Researcher: A tyrosine sits on a loop of our target, the DUF2004 domain-containing protein from Pedobacter, amid many acidic residues. The target sequence is MAILKLEYQQDDYESLQEGELSAKEFLNEVLFSGSYEDISPEDEVIDILLGYHGSDGTIPEISDLELEEAEYEEDDETGKARLSYLLAYSSACAGSNSEELISELVNFKIDQESSKVVFTFIDLNTRSTVDEF

The starting minibinder is NRRLRREERRYRRALYQVARRFRKQMRKFRRWEEYGISDPEELEETLREFEEARRRLQELMEEYPEHIEELQEFLEFIEKKREELEEFMESLQ

Predicted complex (target, then binder):
């Protein structure tokens, strides 16, 4: 489980509260913001997602990260966001040209005191299978 | 007011879309610096993407002259990174 705290713009939050922005639009402004010279929120998300897919001998790459859906509960300012991305592995093996479209569900909560959206990434491997190699 | 807020958001979205696309290429470049490159055609694509980003910024300068200083700084940054990428390409030979 990884937690990522990303800043939001106050005018975007006010637009969300007034209904001028949907939750999806608001989160797009948070996730895909940033100038050209620093590590962006998108880069931080990609780094976390790469952590789920790393393996010995291959180097995963993530591209085409997009926000597909957002469900938002106004009363407690929490919700869920569905992210999609392409996962590719660079390898000399015959299967190295395959790309996989992956969808992830991420919880979020708005923290007004810090002016941040707190994203909680669920560890997808915690319950599924005994080590199969 | 709402109209001014919407116009500033429109500019910000356009700028961030260019920046996002440029950062995608910078992520590739940083990975090549760390792990090496296996497909030289990706270097050509990245150079084309840098040129496309410069073109888009020039268009934004025309549309949003009140932001020209910020846009010019970004344009200069892209040119600096293009030079770094070209030096990297020379080091591979």
């Amino acid at each position: 489980m990884a937690i990522l705290k990303l800043e939001y713009q106050q005018d975007d939050y006010e637009s969300l509260q007034e209904g001028e922005l949907s939750a999806k639009e608001f989160l797009n402004e948070v996730l895909f913001s940033g100038s050209y010279e620093d590590i962006s929120p998108e880069d931080e998300v990609i780094d976390i997602l790469l952590g789920y897919h790393g393996s010995d001998g291959t180097i995963p790459e993530i591209s085409d990260l997009e926000l597909e859906e957002a469900e938002y509960e106004e009363d407690d300012e929490t919700g869920k966001a569905r992210l999609s991305y392409l996962l590719a592995y660079s390898s000399a093996c015959a299967g190295s040209n395959s790309e996989e479209l992956i969808s992830e569900l991420v919880n979020f909560k708005i923290d007004q005191e810090s002016s941040k959206v707190v994203f909680t990434f669920i560890d997808l491997n915690t319950r599924s299978t005994v080590d199969e190699f | 007011n709402r109209r001014l807020r919407r116009e500033e958001r429109r500019y910000r979205r356009a700028l961030y879309q260019v920046a996002r696309r440029f950062r995608k290429q910078m992520r590739k470049f940083r990975r090549w610096e760390e792990y090496g490159i296996s497909d030289p055609e990706e270097l050509e694509e990245t150079l084309r993407e840098f040129e496309e980003a410069r073109r888009r910024l020039q268009e934004l300068m025309e549309e949003y002259p009140e932001h020209i200083e910020e846009l010019q700084e970004f344009l200069e940054f892209i040119e600096k990174k293009r030079e770094e990428l070209e030096e990297f390409m020379e080091s591979l030979q």

How do they meet?

Modeller: The binder's first helix lays arginines along the acidic surface, while its third helix meets that tyrosine, target Y36. All structures and outcomes here are computed, with each edit's effect inferred from a prediction rather than measured.

Researcher: What happens when the binder gets R9→L, Y16→D, A19→K and E51→D?

Modeller: Together they are predicted to be harmful. L9 gives up arginine's bonds to target D11, D12 and S15, and D16 puts a negative charge near target E29, probably repelling it. We keep the start.

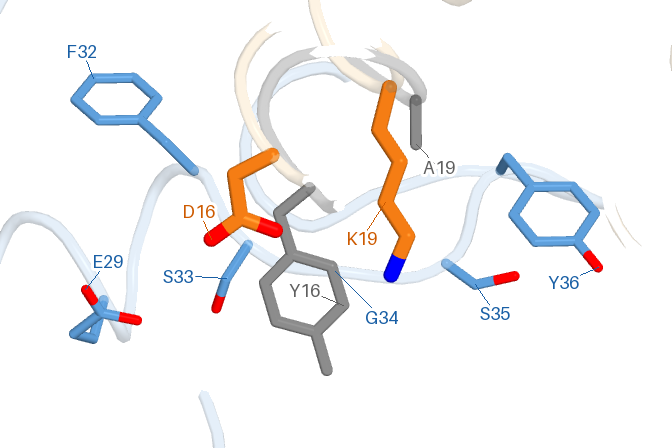
Y16→D and A19→K beside target E29 and F32 to Y36, with old side chains gray, new ones orange and the target blue. These views use one predicted model apiece and draw its polar contacts as dashes; only those that persist from model to model count as bonds in the text.

Researcher: And A19→M, E70→D and F74→Y?

Modeller: This set is predicted to be helpful and becomes the best design so far. Y74 still rests against target Y36 but also hydrogen-bonds to the backbone of G34 and S35, so its added hydroxyl may explain the gain. M19 and D70 only graze the target.

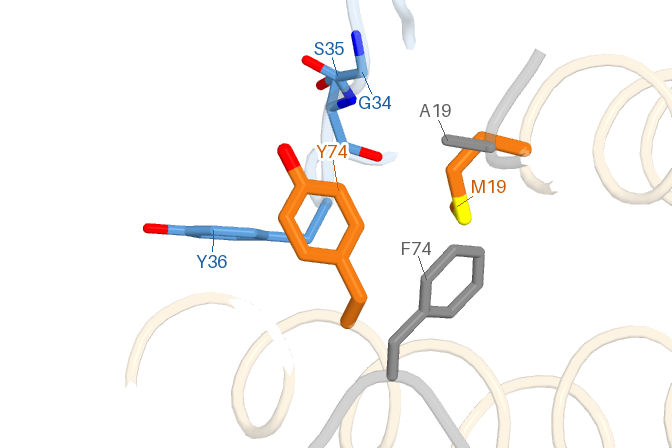
F74→Y and A19→M beside target G34, S35 and Y36.

Researcher: Building on that, Y16→I, R20→Y, R31→Y and Y74→H?

Modeller: Those are predicted to be very harmful, so we drop them. Y20 loses the salt bridge to target E66, I16 cannot hydrogen-bond to target E42, and H74 lets go of target G34. New contacts from Y31 apparently don't compensate.

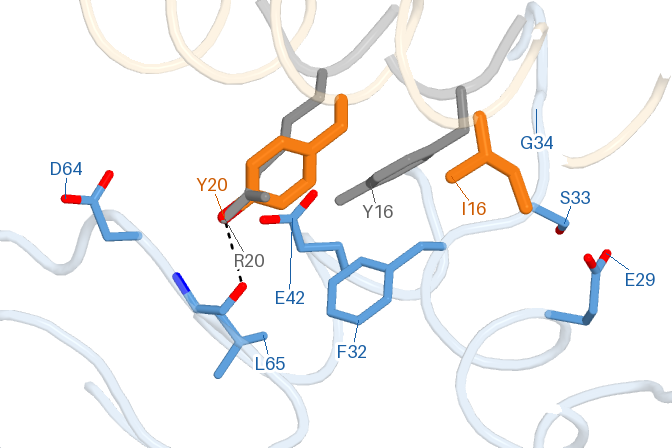
Y16→I and R20→Y near target E29, F32, E42 and L65.

Researcher: What about Y16→I, R23→L, E73→L and F77→W?

Modeller: The combination is predicted to be severely harmful. No reliable arrangement of the complex emerges, leaving the cause unclear. R23 had bonded to the target's loop backbone and D43, which leucine's side chain cannot do.

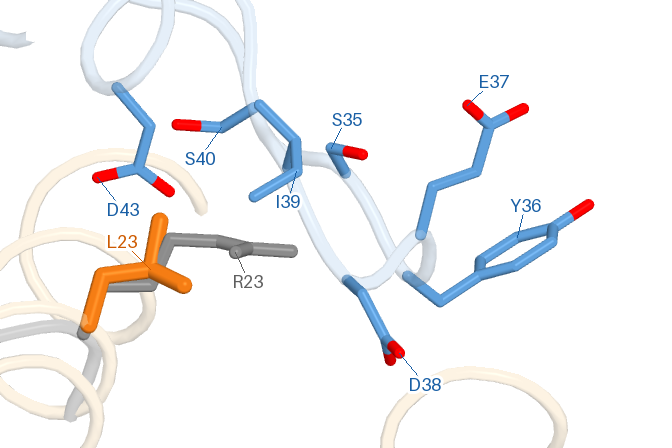
R23→L, laid onto the earlier design's pose, beside target S35 to S40 and D43.

Researcher: R13→K, M26→R and Y74→V?

Modeller: Again the edits are predicted to be very harmful. V74 touches target Y36 but lacks the backbone hydrogen bonds, and K13 loses the salt bridge to target E29. R26 gains one with target D38, seemingly too little in exchange.

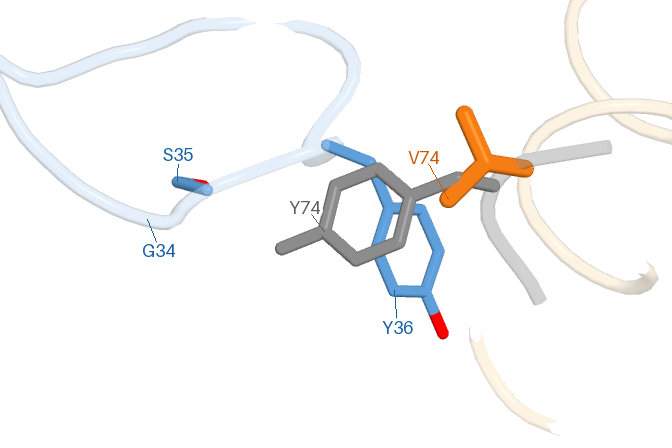
Y74→V beside target G34, S35 and Y36.

Researcher: Suppose we take R6→G, R9→K, R12→L and E73→M.

Modeller: That is predicted to be strongly harmful. L12 forfeits salt bridges to target D12 and E29, and K9 leaves arginine's contacts around target D12 and S15. Glycine may also loosen the helix.

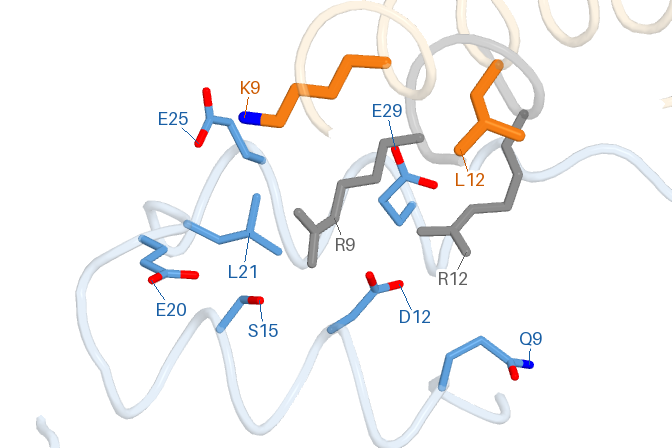
R9→K and R12→L near target D12, S15, L21 and E29.

Researcher: R9→K with R23→N and F77→L?

Modeller: This design's edits are predicted to be very harmful too. All three side chains now only brush the target. N23 is probably too short to reproduce arginine's bonds to the loop backbone and target D43.

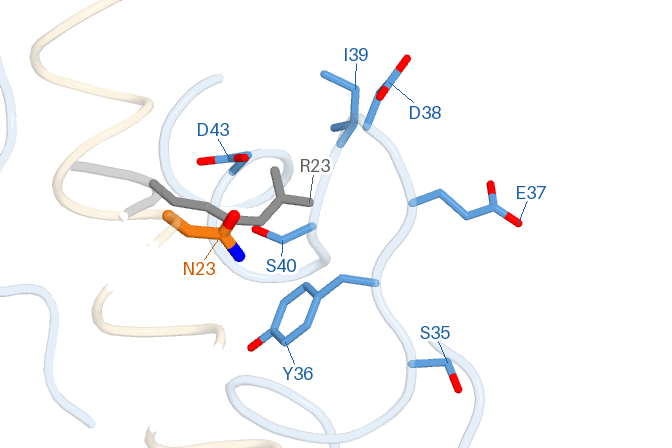
R23→N beside target S35 to S40 and D43.

Researcher: How about Y16→N, R23→F, E73→R and F77→L?

Modeller: The set is predicted to be helpful, and all of it carries forward in the best design so far. F23 trades polar bonds for packing against target S35, I39 and S40, and N16 hydrogen-bonds to the backbone of target G34. R73 and L77 stay against target Y36. A flat ring may suit this loop, though no edit can be credited alone.

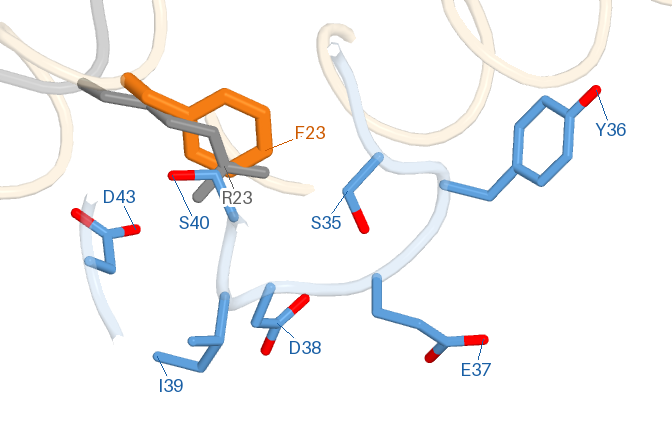
R23→F beside target S35 to S40 and D43.

Researcher: From there, R10→A, E62→A and M89→I?

Modeller: They are predicted to be harmless, with no real gain, so we don't keep them. None of these positions has lasting contact with the target, before or after.

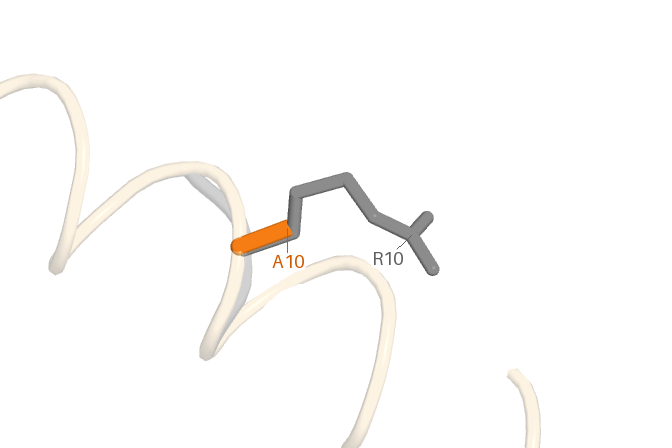
R10→A, with no target residue close enough to be drawn.

Researcher: R9→L, F23→H, Q58→E and Q72→E?

Modeller: These too are predicted to be harmless, and the best design so far stands. H23 keeps a ring against target S40 and hydrogen-bonds to the S35 backbone. L9 exchanges its polar bonds for contact with target E29, so arginine is not indispensable there. The new glutamates make no contact.

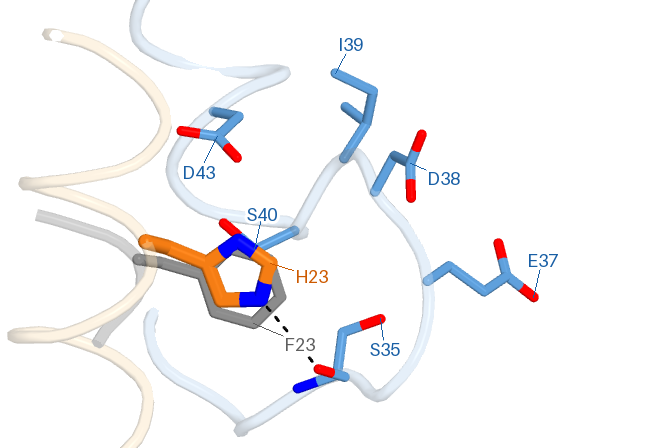
F23→H beside target S35, I39 and S40.

Researcher: What of N16→S, R20→D and R31→H?

Modeller: Their effect is predicted to be very harmful. R20 formed salt bridges with target E42 and E66, whereas D20 confronts E42 with its own charge. S16 loses the bond to target G34, and H31 the salt bridge to target E61.

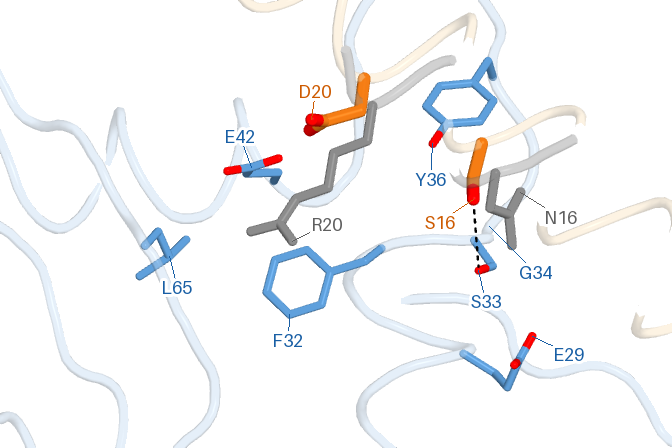
R20→D and N16→S near target F32, S33, G34 and E42.

Researcher: R5→F, R9→K, M19→R and R31→K?

Modeller: As a group they are predicted to be strongly harmful. F5 cannot replace the salt bridges to target E14 and E18, and K9 moves from target D12 to E25. K31 still pairs with target E61, so the trouble may lie nearer the start of the helix.

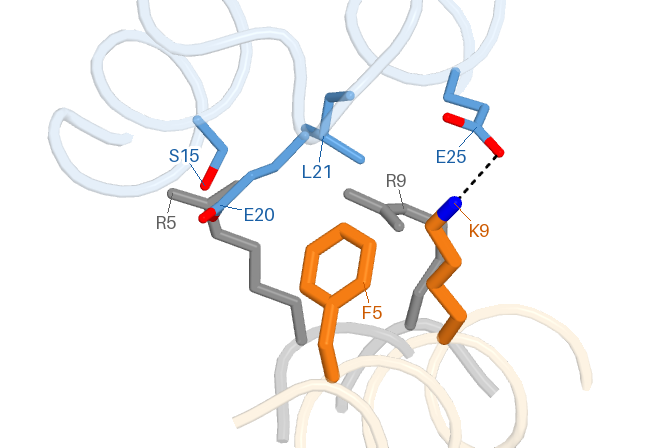
R5→F and R9→K near target S15, E20, L21 and E25, with the old binder laid onto the new pose.

Researcher: And R5→N, R9→A and R20→M?

Modeller: Removing these arginines is predicted to be very harmful. N5 and A9 hardly reach the target. M20 keeps contact with target F32 but not E42 or E66, suggesting that a long side chain without charge is insufficient.

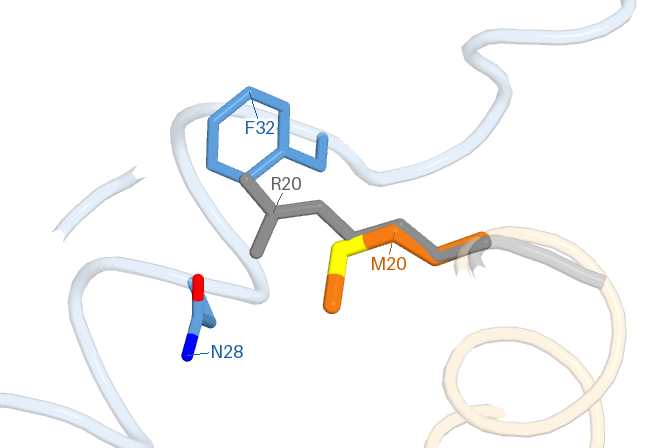
R20→M near target N28 and F32, with the old binder laid onto the new pose.

Researcher: E8→Q, F23→M and K81→L?

Modeller: That mix is predicted to be severely harmful. M23 shifts to target Y36, leaving the ring's place on S35, I39 and S40, and L81 loses the salt bridge to target D38. Either could matter, while position 8 makes no contact.

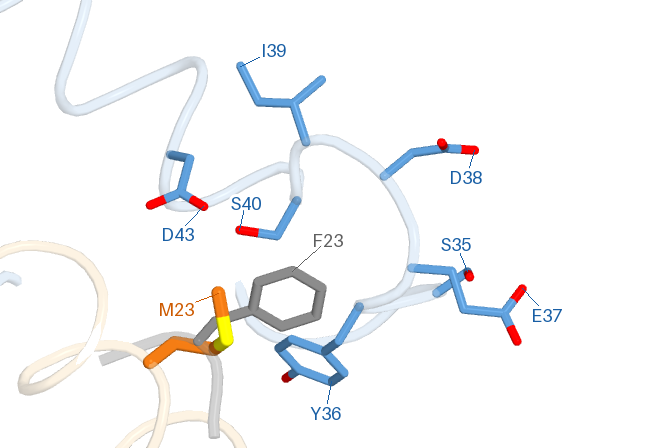
F23→M beside target S35 to S40 and D43.

Researcher: What about R5→K, R31→N and R73→S?

Modeller: They are predicted to be very harmful. The complex has no dependable placement, so contacts can't explain it. The replaced arginines had held widely separated target spots: E14 and E18, E61, and Y36.

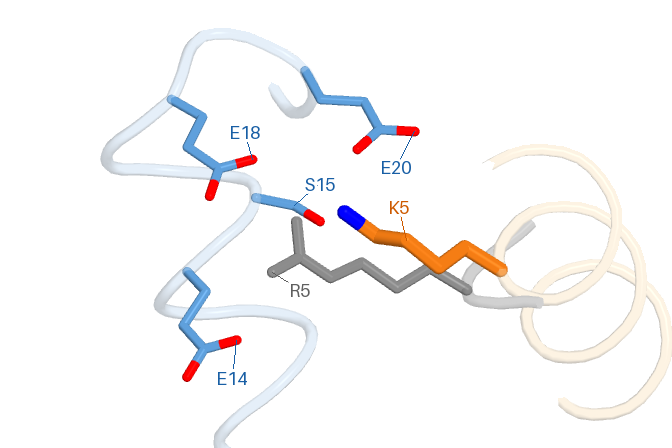
R5→K, laid onto the earlier design's pose, near target E14, S15, E18 and E20.

Researcher: R9→N, R20→W and R27→H?

Modeller: This is also predicted to be strongly harmful, again without a trustworthy complex. The old arginines paired with target D12, E42, D43 and E66, so lost charge is a plausible cause.

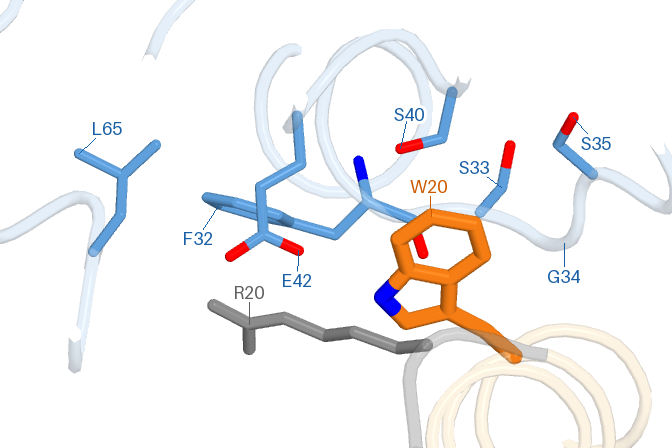
R20→W near target F32, E42 and L65.

Researcher: R9→L, F23→Y, R27→H and L77→K?

Modeller: Together these are predicted to be very harmful. H27 loses the salt bridges to target E42 and D43. Y23 moves to target Y36, so not every ring sits as phenylalanine does, and K77 swaps packing for a backbone bond there. L9 was tolerated earlier, which points toward the other edits.

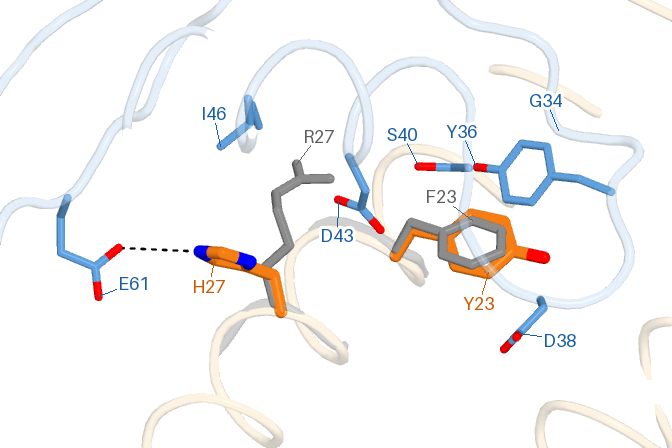
F23→Y and R27→H near target Y36, S40, D43 and I46.

Researcher: And N16→R, R20→P, R30→F and Y35→I?

Modeller: The result is predicted to be severely harmful, and the binder docks differently. R16 now pairs with target D12 and E29, F30 loses target D38 and D43, and I35 leaves target I59. Proline removes position 20's charge and may kink the helix.

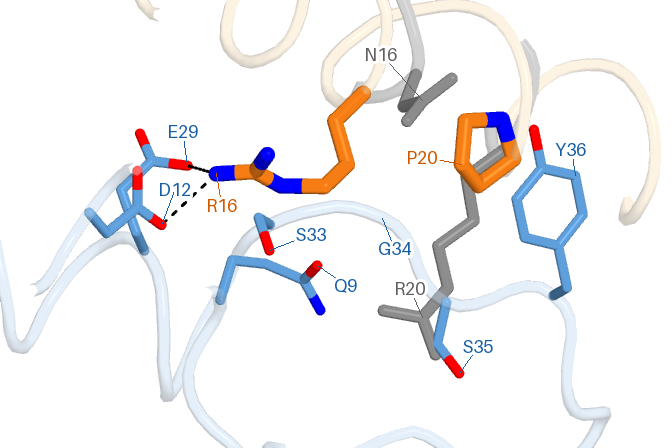
R20→P and N16→R near target D12, E29 and S33 to Y36, with the old binder laid onto the new pose.

Researcher: Which design comes out best overall?

Modeller: The one carrying Y16→N, A19→M, R23→F, E70→D, E73→R, F74→Y and F77→L, whose interface is confidently predicted. Its sequence is NRRLRREERRYRRALNQVMRRFFKQMRKFRRWEEYGISDPEELEETLREFEEARRRLQELMEEYPEHIEDLQRYLELIEKKREELEEFMESLQ

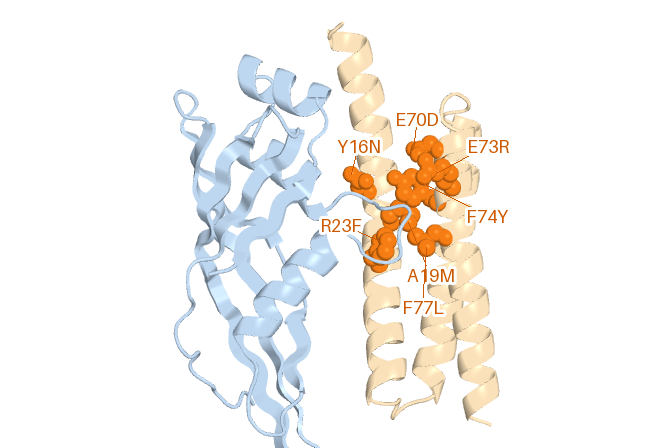
The final complex, target pale blue and binder pale orange, with side chains changed from the start as orange spheres.

Researcher: So what does this target want?

Modeller: The predictions favor arginines along the first helix, facing the target's acids: binder R5 at E14 and E18, R12 at D12 and E29, R20 at E42 and E66, R27 and R30 at D43, and R31 at E61. Position 9 tolerated leucine in one design, but every design with lysine there fared badly.

At the target's loop, they favor shape and backbone hydrogen bonds: binder N16 at G34, phenylalanine or perhaps histidine at 23, and Y74 over G34 to Y36. Binder D70, R73 and L77 also surround Y36, with K81 at target D38.

They disfavor acidic side chains at binder 16 or 20, giving up Y74, and stripping charge from the arginine row. Since edits always came in groups, each single preference remains an inference.